Antibody Fv substitutions against a DUF5615 domain-containing protein

Target, a DUF5615 domain-containing protein from Betaproteobacteria: MKILLDQGLPRTLATLLREIGWDVQHVSERGMSKAQDIAIIALAQKEQRMVVTLDADFHAHLAVSEAIGPSVLRIRMEGQKAEHLAPLIINVLSIAKDEINQGAMITLAKGKVHIKLLPISK

Starting Fv: VH: EVQLVESGGGLVKPGGSLKLSCTASGFIENVIGESWVRQTPEKRLEWVAFINELEDTIYYPDTVKGRFTISRDNAENTLYLQMSSLKSEDTAIYYCARKKLGGRDYWGLGTTLTVSS VL: DIQMTQSPSSLSASLGGRVTITCKASQDVKDLLAWYQHKPGKGPRLLIHYASTLEPGIPSRFSGSGSGRDYSFSISNLEPEDVATYYCLQSFGTHSFGAGTKLELK

Backbone model:
């Protein structure tokens, strides 16, 4: 699994997720702490990484471009510590592994996971 | 209360095969990965296999790649190491380990493999 | 294929003293570096993870530091129970141990 965490997520989340052997990067480790969503998507496409974000705007970017990747996980929970987020992310990616490999937009809210295969419409 | 118990060690001739088992008693919350680690007769620790909880990431060092296979049976709460084409250099005490997210881990007491003519 | 160069290979020190062990990685391991104590007849014991985070129940006389490729481990106020072999372990992707440092008391 190759993952790019956007600036809305804790840096320590990358450390926790790396413990399971995944290739995880935070945008701050790439000099992209202030990058626009489009730049994050472009990097993720280039490196075949999925994106994990709190930001709702990734849906619109993927829909407008009719992209088949990268896969995106949007977390709809505020104020969560990395130690709480990491097990949740691991569980969601386990459930949606096949969809992530095809290209998917995934939303995690407390108690619910929603998966839409890419491309998505506006 | 959690215990890891390795078994299946013994004496094997070069070129032979052997399967090690590691059974956990009790439940370990948030296990993220499992490993086999060996202590050589020279008292060095060597990592020999890693598998994560999702089984989507498996790593071996070059010294055992292609000869050793790590696997799990979740119903039996058991970790395995299938070893083939055994060499004298594989003689060691083999430990299993389980790691929780955030650093904590659990180790067995080891099982001994001797590869000798 | 990350190589861990651990030094020294052995140490001899007095009770109450201080020792320092180093590990250098062949590439950046992103602080995914742990320190283990290993005594005969027992499984390895985790002392420090994430380069500097002390495990619960481990005395504060054990400490770790470093980042990137360069890591250090120290024991202060040495006690008889500290006689053991100490290893660094990197877990960034693959896993590899340092060669170990045998600690003895004078």
């Amino acid at each position: 699994m190759k993952i790019l965490l956007d600036q809305g997520l804790p840096r320590t989340l990358a450390t926790l997720l790396r413990e399971i052997g995944w290739d995880v990067q935070h945008v701050s480790e790439r000099g992209m702490s202030k990058a626009q969503d489009i730049a994050i998507i472009a990097l993720a496409q280039k490196e075949q990484r999925m994106v994990v974000t709190l930001d709702a705007d990734f849906h619109a970017h993927l829909a407008v471009s009719e992209a088949i990747g990268p896969s995106v996980l949007r977390i709809r929970m505020e104020g969560q510590k990395a130690e709480h987020l990491a097990p949740l992310i691991i569980n969601v990616l386990s459930i949606a592994k096949d969809e992530i490999n095809q290209g998917a937009m995934i939303t995690l809210a407390k108690g619910k996971v929603h998966i839409k295969l890419l491309p998505i419409s506006k | 209360e959690v215990q890891l118990v390795e078994s299946g060690g013994g004496l094997v001739k070069p070129g032979g095969s052997l399967k090690l088992s590691c059974t956990a008693s009790g439940f370990i919350e948030n296990v993220i990965g499992e490993s086999w680690v060996r202590q050589t007769p020279e008292k060095r620790l060597e990592w020999v296999a890693f598998i994560n909880e999702l089984e989507d990431t498996i790593y071996y060092p070059d010294t055992v790649k292609g000869r050793f296979t790590i696997s799990r049976d979740n119903a039996e709460n058991t970790l395995y190491l299938q070893m083939s084409s055994l060499k004298s250099e594989d003689t060691a005490i083999y430990y299993c380990a389980r790691k929780k997210l955030g650093g904590r881990d659990y180790w067995g007491l080891g099982t001994t493999l001797t590869v000798s003519s | 294929d990350i190589q861990m160069t651990q030094s020294p290979s052995s140490l001899s020190a007095s009770l109450g003293g201080r020792v320092t062990i180093t590990c250098k990685a062949s590439q950046d391991v992103k602080d995914l570096l742990a320190w283990y104590q290993h005594k005969p007849g027992k499984g390895p014991r985790l002392l420090i993870h994430y380069a500097s985070t002390l495990e619960p129940g481990i005395p504060s006389r054990f400490s770790g530091s470093g980042s990137g490729r360069d890591y250090s481990f120290s024991i202060s106020n040495l006690e008889p129970e500290d006689v053991a072999t100490y290893y660094c372990l990197q877990s960034f992707g693959t896993h590899s141990f340092g060669a170990g440092t045998k600690l003895e008391l004078k």

The site is mostly helical, taking in target T15, L16, R18, E19 and I20 and a second stretch around A86, P87, I90 and S94. Target G21 lies in a loop and W22 on a strand. At the start, CDR-H2 covers target I20, G21 and W22, CDR-H1 and CDR-H3 meet around E19, and the light chain lies against T15, L16, R18 and E19.

All structures and binding effects here are computed, and none is measured. Numbering is sequential along each chain. Each trial is compared with the parent, meaning the best design up to that point.

Trial 1. Heavy-chain G102N, in CDR-H3, increases predicted affinity. The glycine offers only a backbone hydrogen bond to target E19. Asparagine keeps that bond and also rests against target L16. A modest side chain may help by filling space or by making the loop less flexible. The variant becomes the parent.

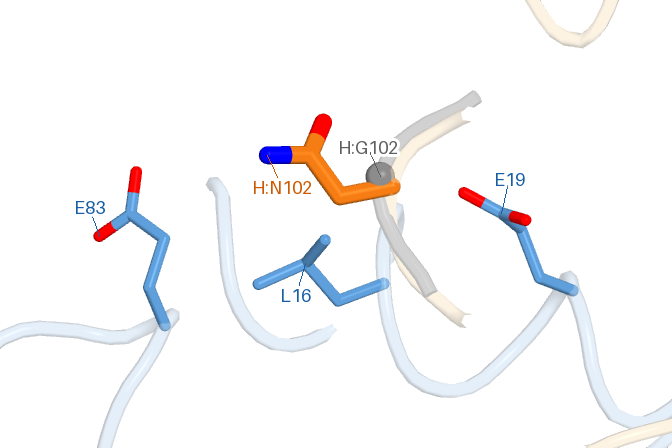
Heavy-chain G102N beside target L16, E19 and E83, with the old side chain in gray, the new one in orange and target residues in blue. Dashes in these pictures mark polar contacts in a single prediction; the discussion ignores those that don't recur across predictions.

Trial 2. For heavy-chain D56P, the predicted effect is strongly negative. In the parent, this CDR-H2 aspartate lies against target W22 and hydrogen-bonds to it. The variant has no reliably modelled binding position. Proline cannot make the aspartate's side-chain bond and also restricts the backbone, and either could be responsible.

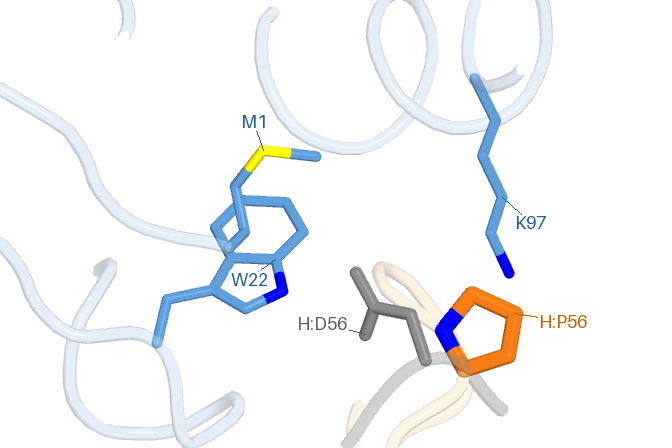
Heavy-chain D56P, overlaid on the parent's pose, with target M1, W22 and K97.

Trial 3. Heavy-chain L54F, in CDR-H2, leaves predicted affinity about the same. Leucine contacts target W22 and S94, and phenylalanine keeps both while reaching I90. Heavy-chain L101 also picks up target A86 and I90. This largely nonpolar patch apparently has room for a ring, but the extra contacts bring no clear gain, so leucine stays.

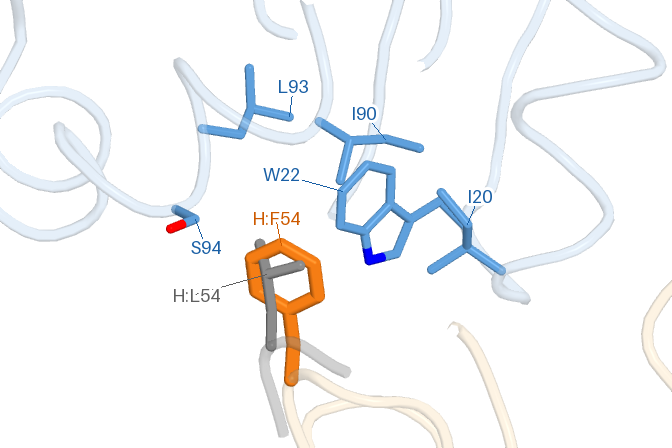
Heavy-chain L54F among target I20, W22, I90, L93 and S94.

Trial 4. Heavy-chain K99F underperforms badly in silico. The CDR-H3 lysine donates a hydrogen bond to the backbone of target E19, whereas phenylalanine makes no lasting contact with the target. Heavy-chain Y59 also stops packing against target G21. A flexible, positively charged donor probably suits the surroundings of this glutamate better than a rigid hydrophobic ring.

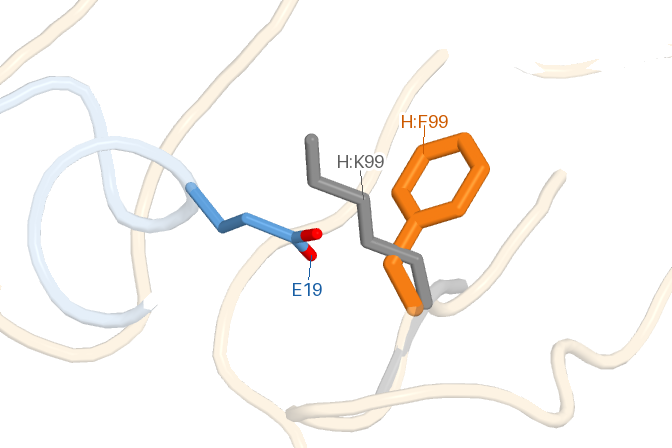
Heavy-chain K99F near target E19.

Trial 5. With heavy-chain N52Y, predicted affinity decreases sharply. The CDR-H2 asparagine sits against target I20 and hydrogen-bonds to its backbone. Tyrosine touches I20 and G21 but gives up the bond. Three heavy-chain neighbours lose interactions too: F50 its contact with target I20, D56 its bond to W22, and V-adjacent loop support at G21 from T57. The larger side chain seems to push a closely fitted loop out of position.

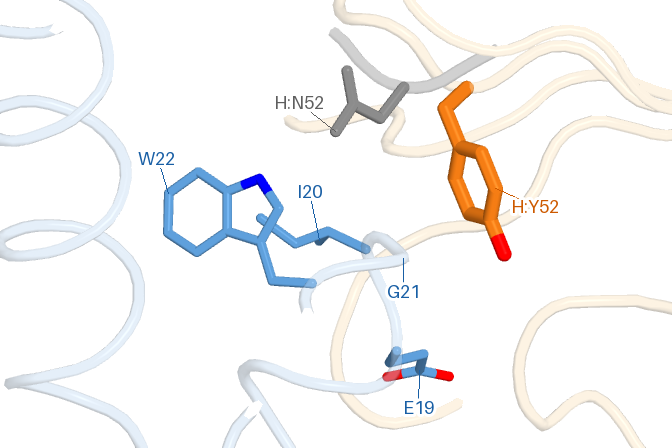
Heavy-chain N52Y with target E19, I20, G21 and W22.

Trial 6. Heavy-chain Y59F and N102S together are roughly neutral in silico. In CDR-H2, phenylalanine still lies on target G21 but lacks the hydroxyl that bonds to its backbone. In CDR-H3, serine keeps the backbone bond to target E19 and loses the contact with L16. Unless the two effects cancel, neither lost interaction is essential, so L16 packing may not be what explains trial 1. The parent is retained.

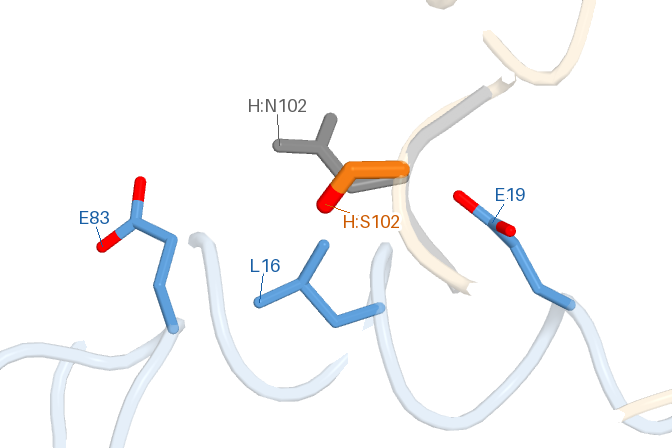
Heavy-chain N102S beside target L16, E19 and E83.

Trial 7. The predicted effect of heavy-chain I32L, in CDR-H1, is negative. Isoleucine contacts target E19 and I20, while leucine keeps only E19. Heavy-chain L101 gains target A86, but heavy-chain Y59 no longer packs on target G21, and heavy-chain N102 loses its backbone bond to target E19. The two side chains are isomers, which suggests that the position of the branch matters for fitting against the helix.

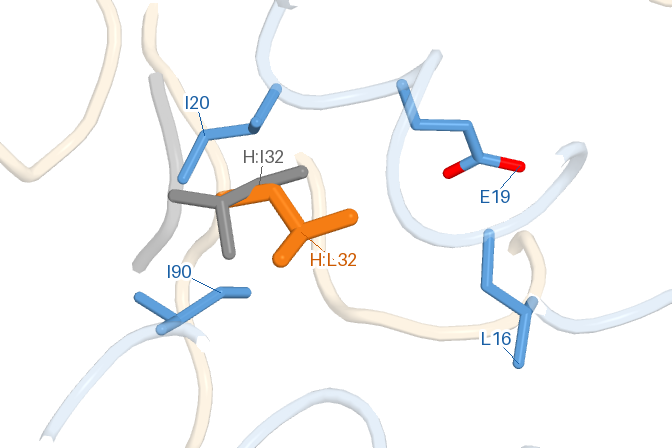
Heavy-chain I32L with target L16, E19, I20 and I90.

Trial 8. Combining heavy-chain D56A and L101F greatly decreases predicted affinity, and the complex can no longer be modelled with confidence. Alanine removes the group that bonds to target W22. Phenylalanine adds bulk in CDR-H3, where leucine fits against target L16, E19 and P87. The lost bond, crowding or both could be to blame.

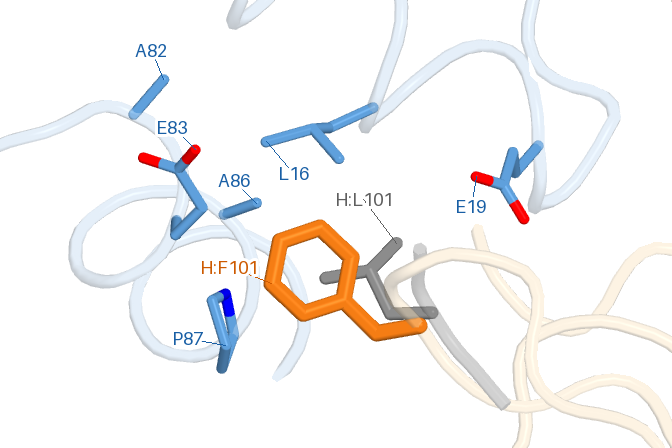
Heavy-chain L101F, overlaid on the parent's pose, with target L16, E19, A86 and P87.

Trial 9. Heavy-chain N52R with L101S falls far below the parent in silico. No dependable binding geometry emerges. Arginine is much longer than the asparagine that bonds to the backbone of target I20, and serine offers little of leucine's nonpolar surface to target L16 and P87. Poor fit at position 52 would agree with trial 5, although the two substitutions are not separated here.

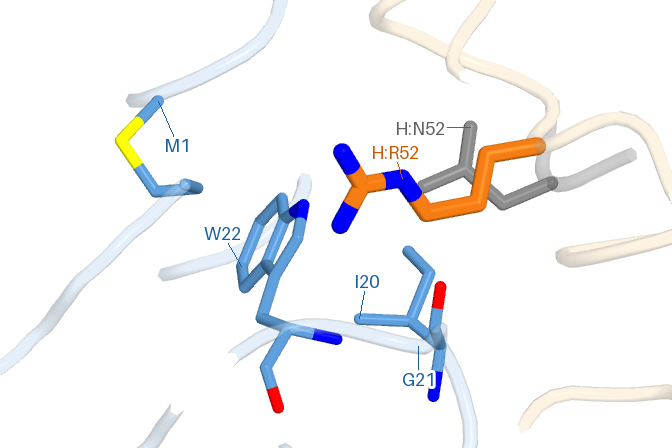
Heavy-chain N52R, overlaid on the parent's pose, with target M1, I20, G21 and W22.

Trial 10. Heavy-chain D56W has a large negative predicted effect. The aspartate's packing and hydrogen bond at target W22 give way to an uncertain placement of the Fv. Tryptophan is bulky and cannot accept a hydrogen bond as a carboxylate does. Together with the proline result, this suggests that the position needs a short polar acceptor.

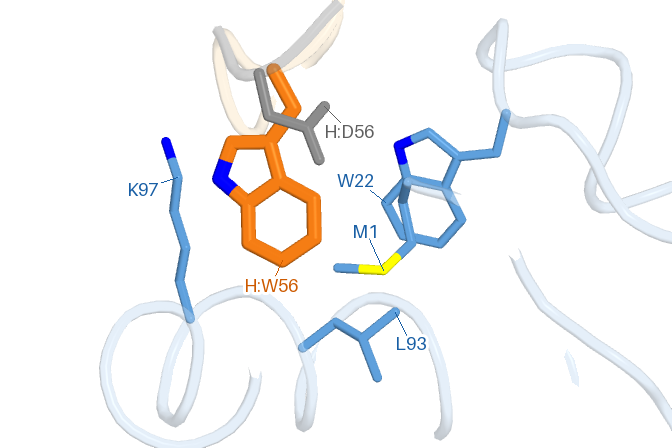
Heavy-chain D56W near target M1, W22, L93 and K97.

Trial 11. Predicted affinity decreases steeply with heavy-chain F50L and L101I. In CDR-H2, phenylalanine reaches target I20, whereas the smaller leucine has no consistent target contact. Isoleucine at 101 keeps target L16 but trades E19 and P87 for A86. Heavy-chain Y59 also lets go of target G21, and heavy-chain N102 loses its bond to target E19. Both positions remain hydrophobic, so size or shape probably matters at one or both.

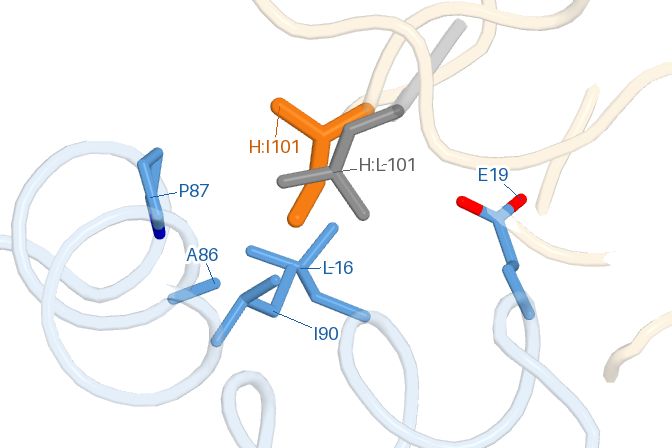
Heavy-chain L101I among target L16, E19, A86, P87 and I90.

Trial 12. Heavy-chain L54A underperforms by a wide margin in silico. Leucine spans target W22 and S94, and with alanine the model finds no convincing way to seat the Fv. Since phenylalanine is tolerated here, the likely requirement is enough hydrophobic bulk to cover this patch, which a methyl group cannot supply.

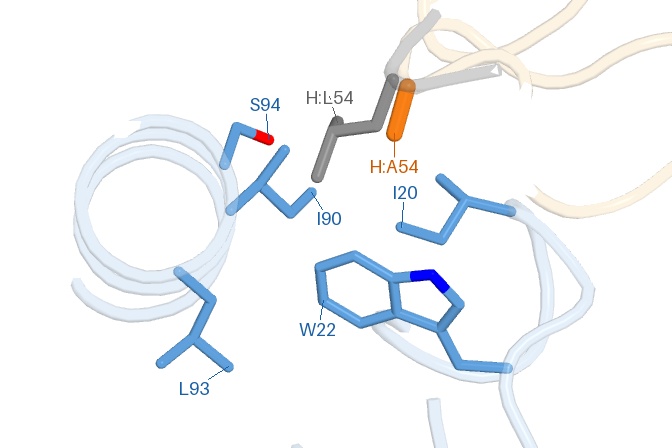
Heavy-chain L54A with target I20, W22, I90, L93 and S94.

Trial 13. Heavy-chain E29P plus T57V outperforms the parent in silico. Neither glutamate nor proline at this CDR-H1 position holds a contact with the target, and valine in CDR-H2 lies on target G21 just as threonine does. The contacts therefore do not explain the gain. Proline may stiffen its loop, or valine's methyl may suit the spot better than a hydroxyl. Both substitutions are carried forward.

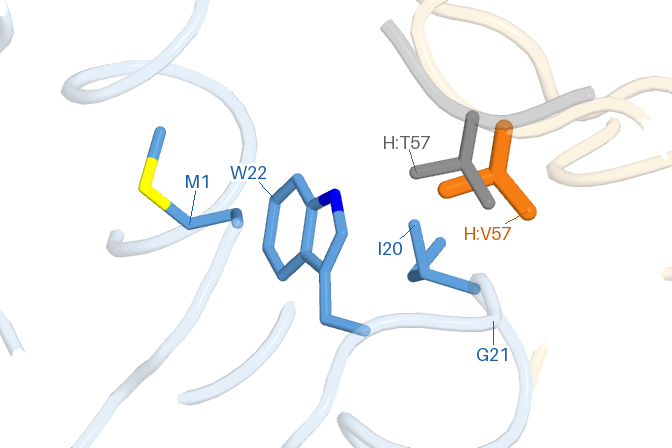
Heavy-chain T57V beside target M1, I20, G21 and W22.

Trial 14. For heavy-chain D56Q with N102R, the predicted effect is strongly negative, and the binding geometry becomes unreliable. Glutamine can accept a hydrogen bond, but it is longer than the aspartate at target W22 and uncharged. Arginine puts a long, charged side chain where asparagine fits against target L16 and E19. The result agrees with the other substitutions at position 56, but arginine may contribute.

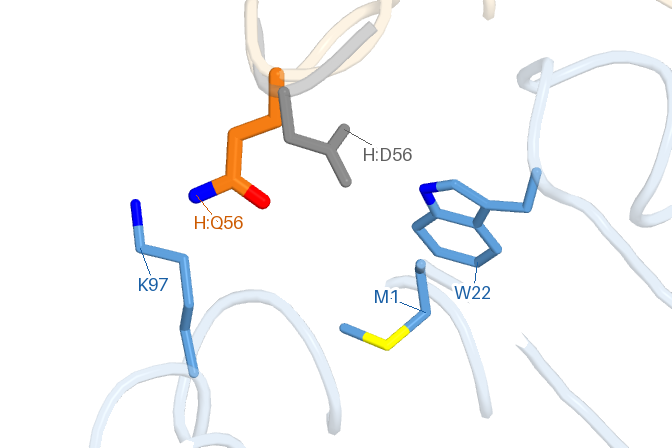
Heavy-chain D56Q, overlaid on the parent's pose, with target M1, W22 and K97.

Trial 15. Light-chain L32F, in CDR-L1, decreases predicted affinity considerably. Both side chains contact target T15 and R18, and the differences appear in the heavy chain. There, F50, D56 and L101 lose their packing against target I20, W22 and L16, respectively. New hydrogen bonds link the heavy-chain L54 backbone to target K97 and heavy-chain D56 to the target M1 backbone. The larger ring may tilt the Fv, at a cost these bonds do not repay.

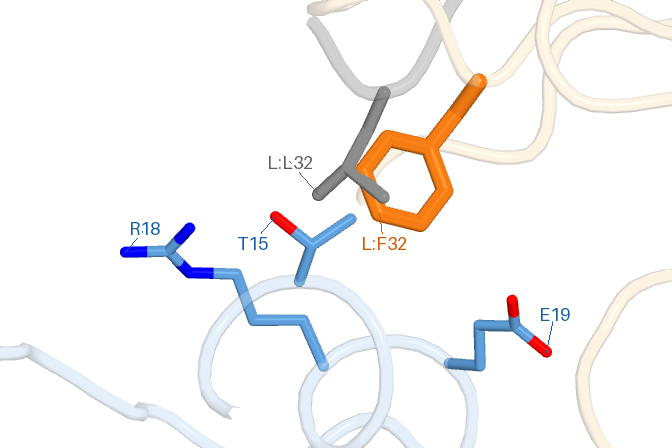
Light-chain L32F with target T15, R18 and E19.

Trial 16. Heavy-chain L54M and G103H together underperform in silico. Methionine keeps target W22 and S94 but loses the contact that leucine makes with L93 in this parent. In CDR-H3, glycine only grazes target E19, and histidine only grazes L16. Looser packing at position 54 or the loss of glycine's backbone freedom could account for the decline.

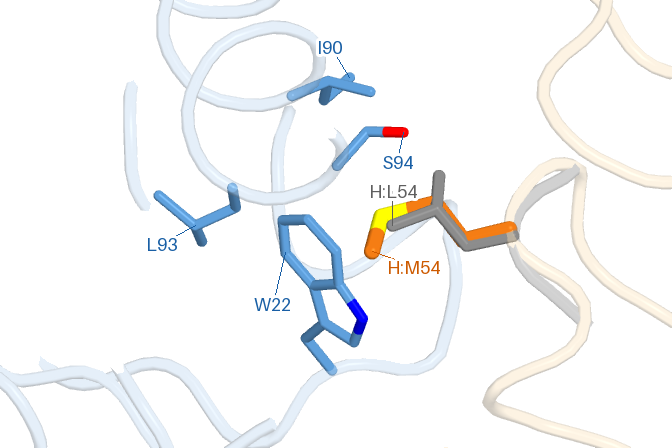
Heavy-chain L54M among target W22, I90, L93 and S94.

Trial 17. With heavy-chain E53L and light-chain Y50L, predicted affinity increases. In CDR-H2, glutamate brushes target I90, and leucine brushes I90 and S94. In CDR-L2, tyrosine contacts target T15, L16 and E19 and hydrogen-bonds to E19, while leucine keeps only T15. Heavy-chain L54 gains packing and a backbone bond with target K97. Heavy-chain D56 bonds to the target M1 backbone and stops packing against W22. The same new bonds appear in trial 15, so they are unlikely to explain the gain alone. Removing a charge beside nonpolar target I90 may help, or the smaller light-chain residue may let the Fv settle differently. Both substitutions are kept.

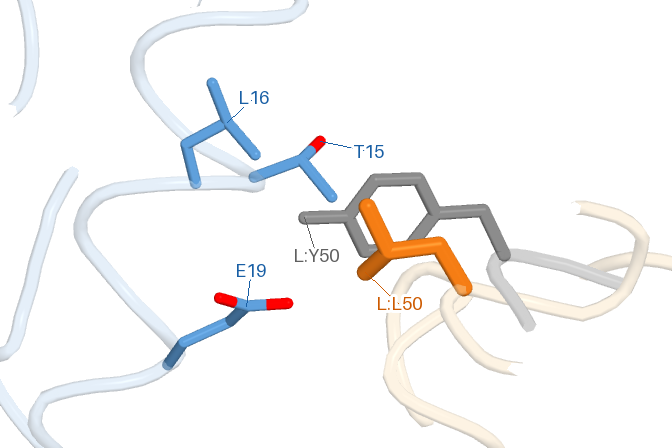
Light-chain Y50L beside target T15, L16 and E19.

The best design overall comes from trial 17 and carries heavy-chain E29P, E53L, T57V and G102N with light-chain Y50L. It far outperforms the starting Fv in silico, and its interface is modelled with confidence.

Final Fv: VH: EVQLVESGGGLVKPGGSLKLSCTASGFIPNVIGESWVRQTPEKRLEWVAFINLLEDVIYYPDTVKGRFTISRDNAENTLYLQMSSLKSEDTAIYYCARKKLNGRDYWGLGTTLTVSS VL: DIQMTQSPSSLSASLGGRVTITCKASQDVKDLLAWYQHKPGKGPRLLIHLASTLEPGIPSRFSGSGSGRDYSFSISNLEPEDVATYYCLQSFGTHSFGAGTKLELK

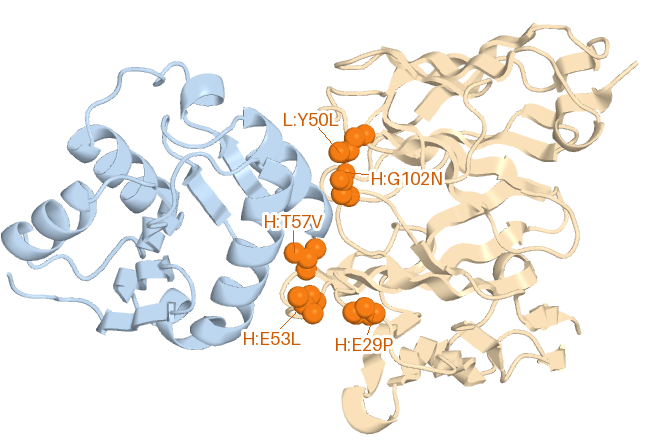
The final complex, with the target in pale blue, the Fv in pale orange and the side chains that differ from the start as orange spheres.

Against this target, the predictions favor a close CDR-H2 fit over target I20, G21 and W22. That means short hydrogen-bonding side chains at heavy-chain N52 and D56, and a sizeable hydrophobe, leucine or phenylalanine, at heavy-chain 54 against target W22 and the helix bearing S94. Around target E19 and I20, they favor the branched shape of heavy-chain I32, the lysine at heavy-chain 99 and a modest polar residue at heavy-chain 102. Heavy-chain F50 and L101 also seem worth keeping, although they are changed only in pairs of substitutions.

In the light chain, the predictions prefer leucine to phenylalanine at position 32, beside target R18. Heavy-chain P29 with V57, and heavy-chain L53 with light-chain L50, are favored as pairs, with no credit assignable to either member.

The changes to avoid, by these predictions, are aromatic rings at heavy-chain 52, 56 and 99 or light-chain 32, trimming heavy-chain 54 to alanine, and any of the tested replacements for heavy-chain D56. An added contact is no guarantee of higher predicted affinity, and a new side chain is best judged also by whether its neighbours keep their hold on the target.